# Antibody Fv variants against an Ensifer DUF3088 family protein

The binder covered a surface formed by two adjacent strands and their connecting turn, a nearby helix and loop, and the N-terminal segment of the target, a DUF3088 family protein from an unclassified Ensifer. All interfaces were modelled, and their effects on binding were computed rather than measured.

Target: MTTQKLFLLTPGFEADGEKQFCPDCMLLEGVLAVFGQETAGLEVVRVPFAKPRKLLVDLVGEEHQSCPALVREVNGRLVAIDDPKQILAVLHEDFGIPTARGMA

Starting Fv: VH: EVQLQQPGPVLVKPGASVRMSCKASGYNIKNYFMNWVKQSHGKSLEWIGIISPAFGTTKYNQKFKGKATLTVDTSSSTAYMELNSLTSEDSAVYYCTRGVPSIYSKNGTSYWGQGTSVTVSS VL: DVVLTQTPLSLPVNIGDQASISCKSTKSLHLVDGISNLDWYLQKPGQSPQLLIYLASNRASGVPDRFSGSGSGTDFTLKISRVEAEDLGVYYCFQMSGTYTFGSGTKLEIK

Here is the predicted structure of the unmutated complex.
């Protein structure tokens, strides 16, 4: 039973006339790939670059749709964490991934 | 346009079970928490439990663990509460309610059903 | 368990008076980022409750600006700057830290 959803931009989107990716989202994709066993219970939702990012906006509103975003239920409320350092800290505490060297 | 529709009064016998509905319209029930609240006549409000289909969470007030069971049918946009082993102390009005979902909401509000009156009579 | 103590339990007022209702928690209601997880509801006679204030100080949609909430941590206040007849009913605070509980209620009545 999971109380969290991690929203990431789909890798390899077009912006400003070129293919790009979100560096912070790719960091988390790497964590998920390497520590997939630990994070197996984490729901990951990949959304397009173009706004509105409906799946995220429906939970936390248009002003909080930047990715990456870890949406958590905390005491009956939805809270979004969009700082990769804070997201990694939560993943360490809740899923047991190793600590991120130099970011804690 | 957001509405929570609850059935009208029900009369039940002691020892029976009752399952009451809360039909949601005007929003996607999957994306929100649903709370259930008891109010005995002339008394304060008492929280029973909360269910979230999106996060798979169900939490109960300890007093209602084993008494109440919360479920959601997302295809019919309906939340349910079942009360078992009814006694006269279960006679009350029961509300379903959807609160403000996130800490980021501006101009948020809550929505409440009209309440289902349950009378347990011998 | 978290207990919410509301004072007063009964509050007779005249139309136009200021009213103030206190809600004190046995445990800090801090959620995140300095935000306290305390809501205020009004239940008018014969009606379902309605949200007035969420997260201690945010006025709910459609709620007149004569209603305000303040406080943090364990001590919270609901104020009505000028009471109107439509404000009659029972006011409840509600918290969601650990167990979820309502206060015992404050009945606002016209004197």

Binder residues carry HC (heavy chain) or LC (light chain), and unprefixed residues belong to the target. Numbering is sequential along each chain.

In the starting model, CDR-H3 formed backbone hydrogen bonds with target L78, while the light chain surrounded target R77. Each variant was made from and compared with the incumbent, the best design up to that point.

## HC T57S, LC N37Y and LC S97R

HC T57S with LC N37Y and LC S97R was predicted to be severely damaging. LC N37 in CDR-L1 had hydrogen-bonded to R77 and the N75 backbone, whereas LC S97 only grazed N75 and HC T57 had no stable contact. No reliable complex emerged. Bulky side chains may have crowded the target's turn.

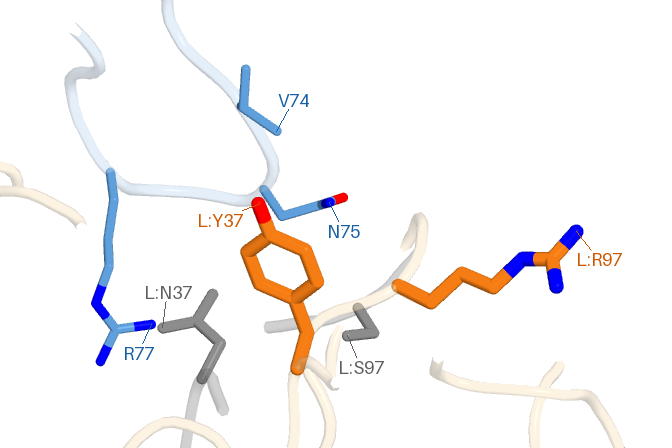
LC N37Y and LC S97R near target V74, N75 and R77, with old side chains gray, new ones orange and target residues blue. In every panel, a dashed line is a polar contact in that particular model; the description keeps to bonds found in a majority of the models.

## HC F33Y and LC D39K

The HC F33Y, LC D39K variant greatly underperformed in silico and could not be placed with confidence. HC F33 in CDR-H1 had rested against E73, G76, R77 and L78. LC D39 had formed a salt bridge with R77, so lysine plausibly turned attraction into repulsion.

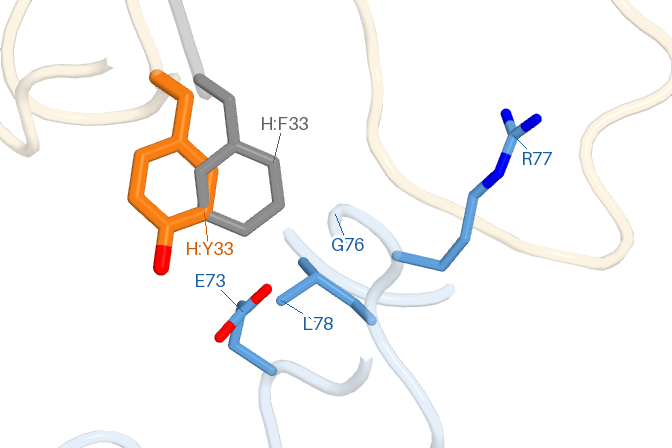
HC F33Y overlaid on the earlier pose, with target E73, G76, R77 and L78.

## HC S52F, HC V100I and HC S102Y

Together, HC S52F, HC V100I and HC S102Y were predicted to be advantageous, and this variant became the incumbent. In CDR-H3, HC S102 had touched only L78, but tyrosine also reached V60, H64 and A80, while HC Y104 lost its contacts with V79 and A80. HC I100 kept the backbone hydrogen bond to R77, and HC F52 brushed E73. The tyrosine ring's coverage of a largely nonpolar patch probably helped, although no mutation was isolated.

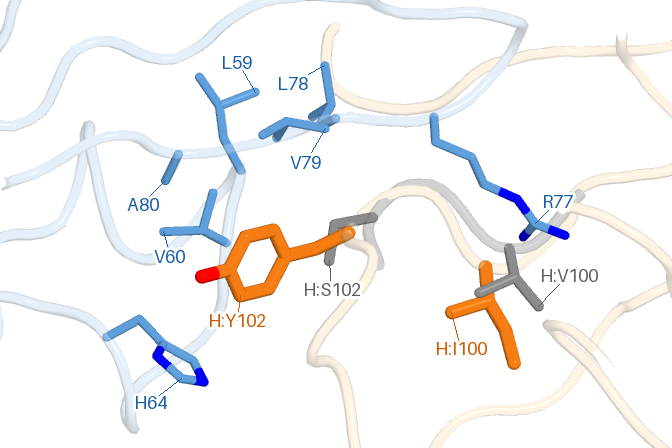
HC S102Y and HC V100I with target V60, H64, R77, L78 and A80.

## HC F52K, HC A54G and HC Y102H

HC F52K, HC A54G and HC Y102H were predicted to be tolerated, leaving the incumbent in place. In CDR-H2, HC K52 gained a salt bridge with E73, and HC G54 preserved the backbone hydrogen bond to K5. HC H102 lay against L59, V60 and L78 but gave up H64 and A80. Gains and losses apparently balanced.

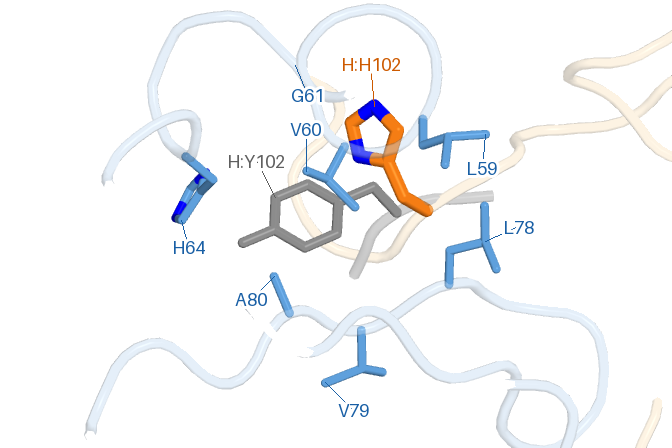
HC Y102H with target L59, V60, H64, L78 and A80.

## LC V32T and LC D39G

Pairing LC V32T with LC D39G was predicted to be highly damaging, and the binding mode became uncertain. Within CDR-L1, threonine put a hydroxyl where valine had met nonpolar V79, and glycine removed the carboxylate paired with R77. Either change could have contributed.

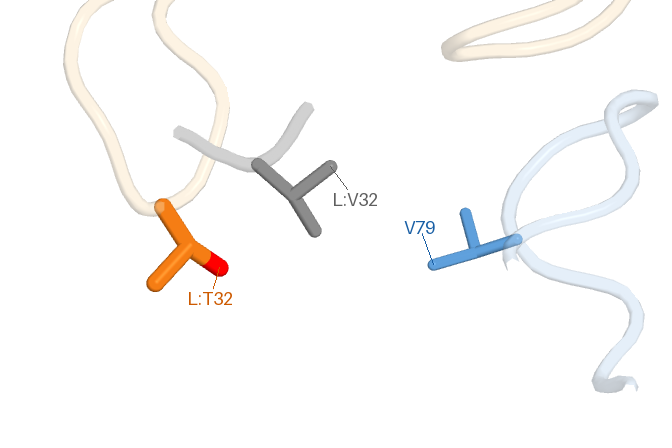
LC V32T overlaid on the earlier pose beside target V79.

## HC F52Y, HC Y104T and LC G98S

The variant carrying HC F52Y, HC Y104T and LC G98S underperformed in silico. HC Y52 settled against L78, HC T104 remained peripheral, and LC S98 lost a glancing contact with N75. The cost may have been indirect, since HC Y102 left L78 and A80, and HC A54 lost its hydrogen bond to K5.

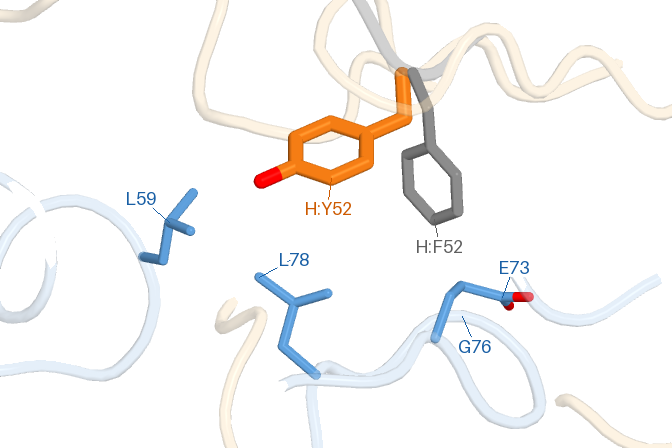
HC F52Y with target L59, E73, G76 and L78.

## HC G99R and HC P101K

With HC G99R and HC P101K, the Fv outperformed the incumbent in silico by a wide margin and replaced it. HC K101 retained proline's contacts with L78, lay along L59 and hydrogen-bonded to the D58 and L59 backbones. Lysine's long, amine-tipped chain may thus have tied CDR-H3 to the helix as well as the strand. HC R99 replaced a noncontacting glycine and put a like charge near R77, which did not explain the gain.

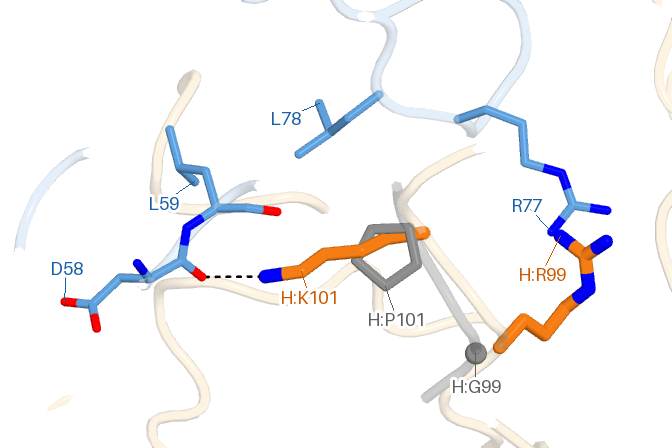
HC P101K and HC G99R with target D58, L59, R77 and L78.

## HC Y102N and LC L55W

HC Y102N plus LC L55W was predicted to be strongly damaging, with no dependable pose. Asparagine removed the ring that had covered V60, H64, L78 and A80. In CDR-L2, tryptophan may have been too large for leucine's place against R77.

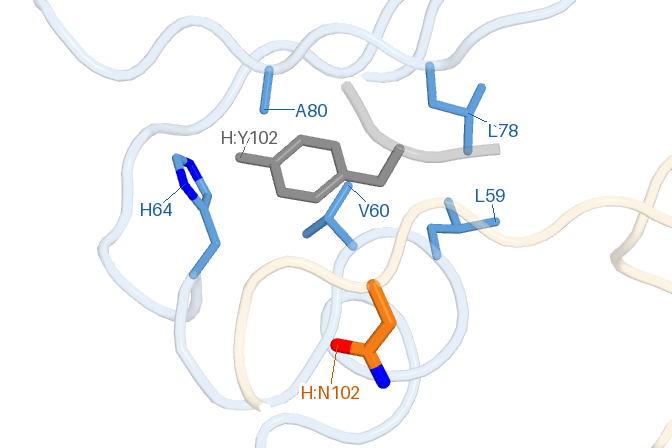
HC Y102N overlaid on the earlier pose, with target V60, H64, L78 and A80.

## HC I50L and LC D39G

The combination of HC I50L and LC D39G underperformed badly in silico and yielded no convincing complex. HC I50 had only skimmed G76, so losing the salt bridge from LC D39 to R77 was the likelier cause.

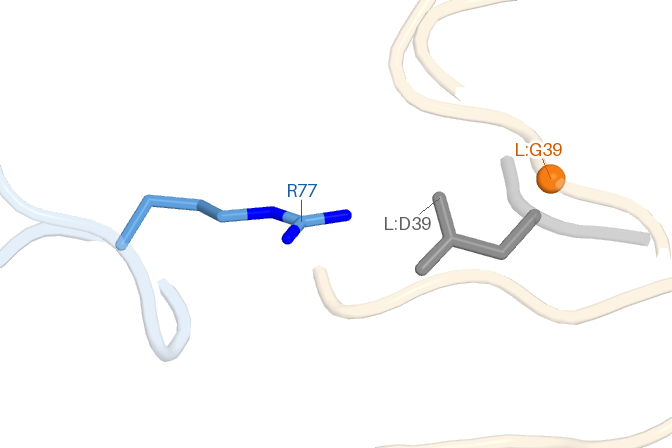
LC D39G overlaid on the earlier pose beside target R77.

## HC R99K and HC I100V

HC R99K and HC I100V were predicted to be neutral and were not carried forward. HC K99 made no persistent contact, removing the close approach of like charges at R77. HC V100 kept the hydrogen bond to R77, as expected for a bond made through the binder's backbone.

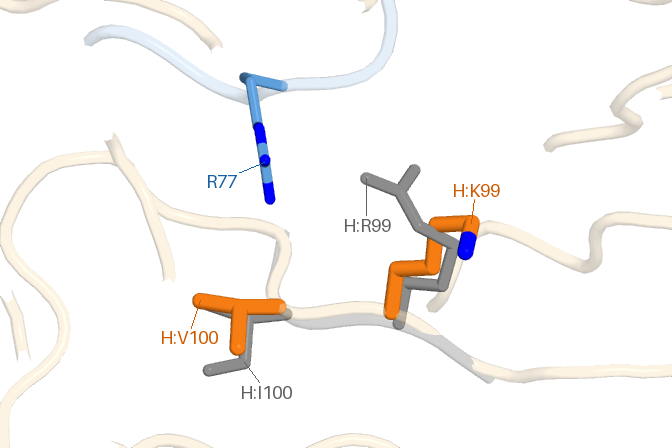
HC I100V and HC R99K beside target R77.

## HC Y102S and LC S97N

Introducing HC Y102S and LC S97N was predicted to be very damaging. HC S102 held only L78, abandoning V60, H64 and A80, and HC K101 lost its hydrogen bond to L59. A new bond from LC N97 to N75 accompanied these losses. The result was consistent with a need for a ring at HC position 102.

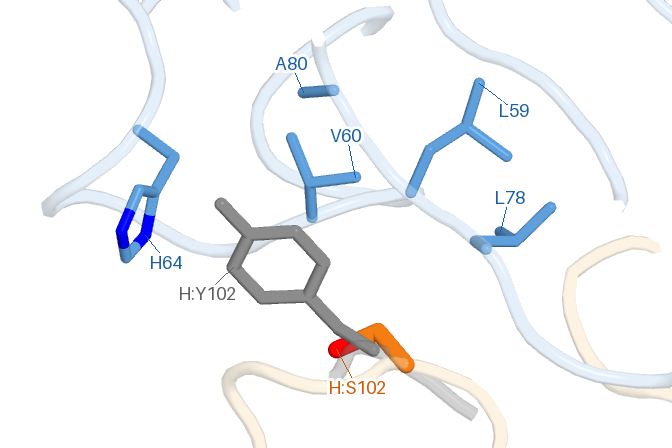
HC Y102S with target L59, V60, H64, L78 and A80.

## HC N31D and LC L55I

The HC N31D, LC L55I variant underperformed in silico. HC N31 in CDR-H1 had lightly touched D58 and L59, and aspartate brought a negative charge close to D58. Because LC I55 still contacted R77, repulsion was the simpler explanation.

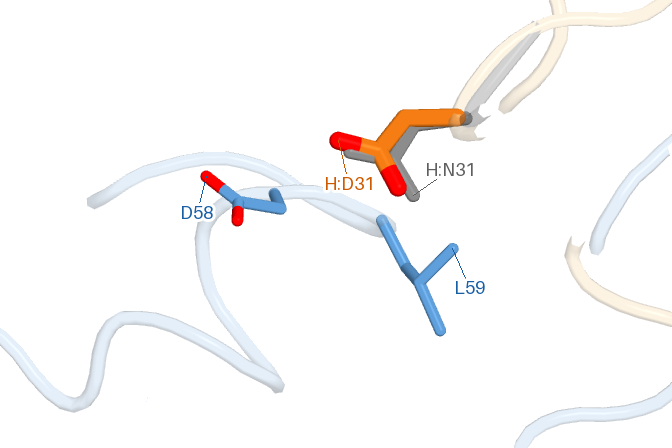
HC N31D beside target D58 and L59.

## HC F55L and LC N37Y

HC F55L combined with LC N37Y was predicted to be severely damaging and left the pose unresolved. HC F55 in CDR-H2 had spanned T2 through K5, E73 and L78, a surface that leucine might cover less fully. Tyrosine probably could not reproduce the hydrogen bonds from LC N37 to N75 and R77.

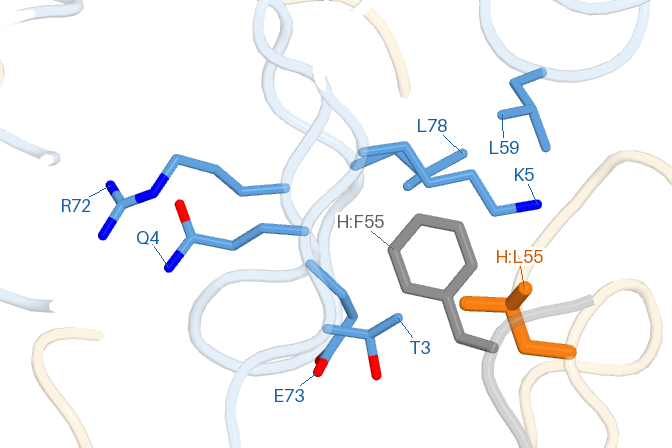
HC F55L with target T3, Q4, K5, E73 and L78.

## HC F55I and LC L31F

Carrying HC F55I and LC L31F, the Fv greatly underperformed in silico. HC I55 kept T3, K5 and L78 but lost Q4, E73 and T2, including the backbone hydrogen bond to T2. LC F31 added N75 to leucine's contacts with V74 and R77, while neighboring LC V32 lost V79. Reduced N-terminal coverage or a shifted CDR-L1 could have been responsible.

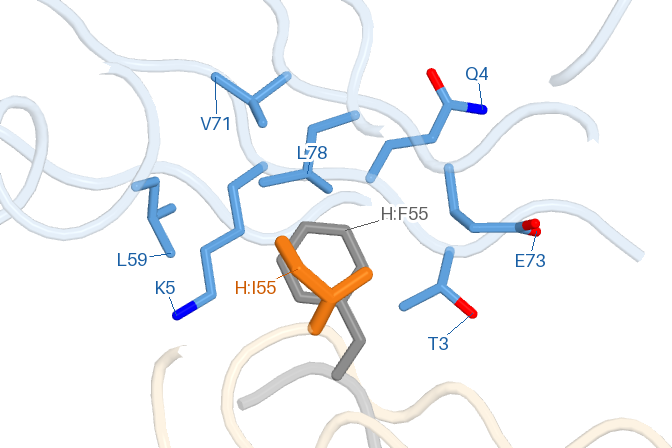
HC F55I with target T3, Q4, K5, E73 and L78.

## HC I103M and LC S97L

HC I103M and LC S97L were jointly predicted to be highly damaging, and no trustworthy arrangement was found. HC I103 had contacted R77 and V79 while pairing with the L78 backbone, a strand-like role that may suit branched isoleucine better than flexible methionine. LC L97 added nonpolar bulk where serine had bordered N75.

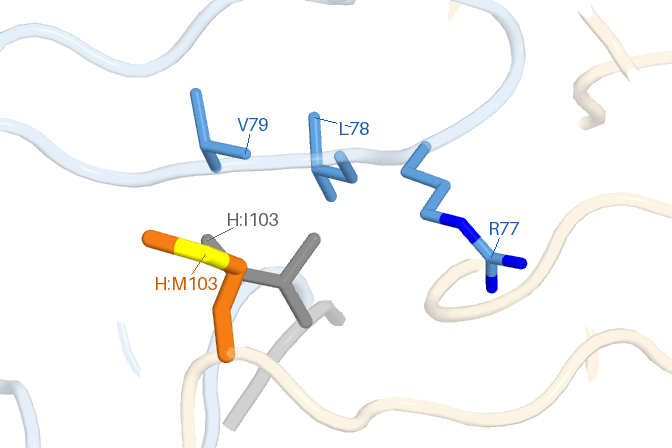
HC I103M with target R77, L78 and V79.

## LC L31D, LC M96S and LC G98H

The variant with LC L31D, LC M96S and LC G98H underperformed heavily in silico and lacked a well-defined pose. Short polar residues replaced LC L31, which had lain against V74 and R77, and LC M96, which had met G76 and R77. Histidine may also have disturbed CDR-L3, where the LC G98 backbone had hydrogen-bonded to N75.

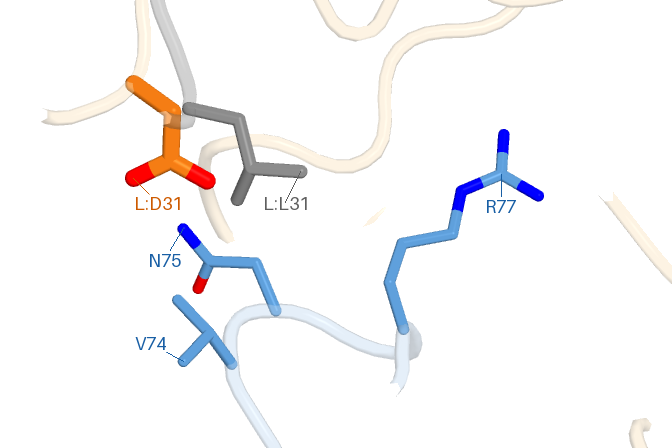
LC L31D overlaid on the earlier pose, with target V74, N75 and R77.

## The resulting design

The best design carried HC S52F, HC G99R, HC V100I, HC P101K and HC S102Y, with an unchanged light chain. It far outperformed the starting Fv in silico, and its interface was predicted with confidence.

Final Fv: VH: EVQLQQPGPVLVKPGASVRMSCKASGYNIKNYFMNWVKQSHGKSLEWIGIIFPAFGTTKYNQKFKGKATLTVDTSSSTAYMELNSLTSEDSAVYYCTRRIKYIYSKNGTSYWGQGTSVTVSS VL: DVVLTQTPLSLPVNIGDQASISCKSTKSLHLVDGISNLDWYLQKPGQSPQLLIYLASNRASGVPDRFSGSGSGTDFTLKISRVEAEDLGVYYCFQMSGTYTFGSGTKLEIK

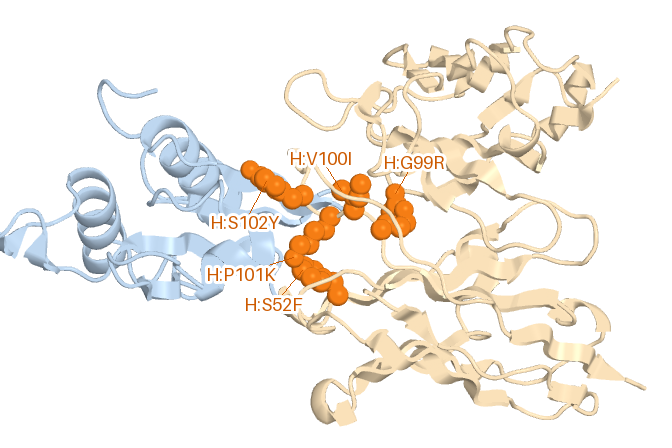
The whole final complex, with the target pale blue, the binder pale orange and side chains that differ from the start as orange spheres.

## What the predictions favored

The predictions favored a binder that gripped the target's strand at R77 and L78. HC K101 and HC I103 paired with the L78 backbone, with HC F33 alongside. R77 was best accommodated by acidic LC D39, small polar LC N37, and nonpolar LC L31, LC L55 and LC M96.

Around this core, the models preferred a long hydrogen-bond donor at HC 101 reaching D58 and L59, a ring at HC 102 over V60 and L78, and phenylalanine at HC 55 against the N-terminal segment. HC positions 52, 54, 99 and 100 accepted some variation. Because mutations always came in combination, these individual roles remained inferences.

The predictions argued against removing or reversing the charge at LC 39, adding bulk near target N75, replacing the rings at HC 55 or HC 102 with nonaromatic side chains, and placing an acid beside target D58.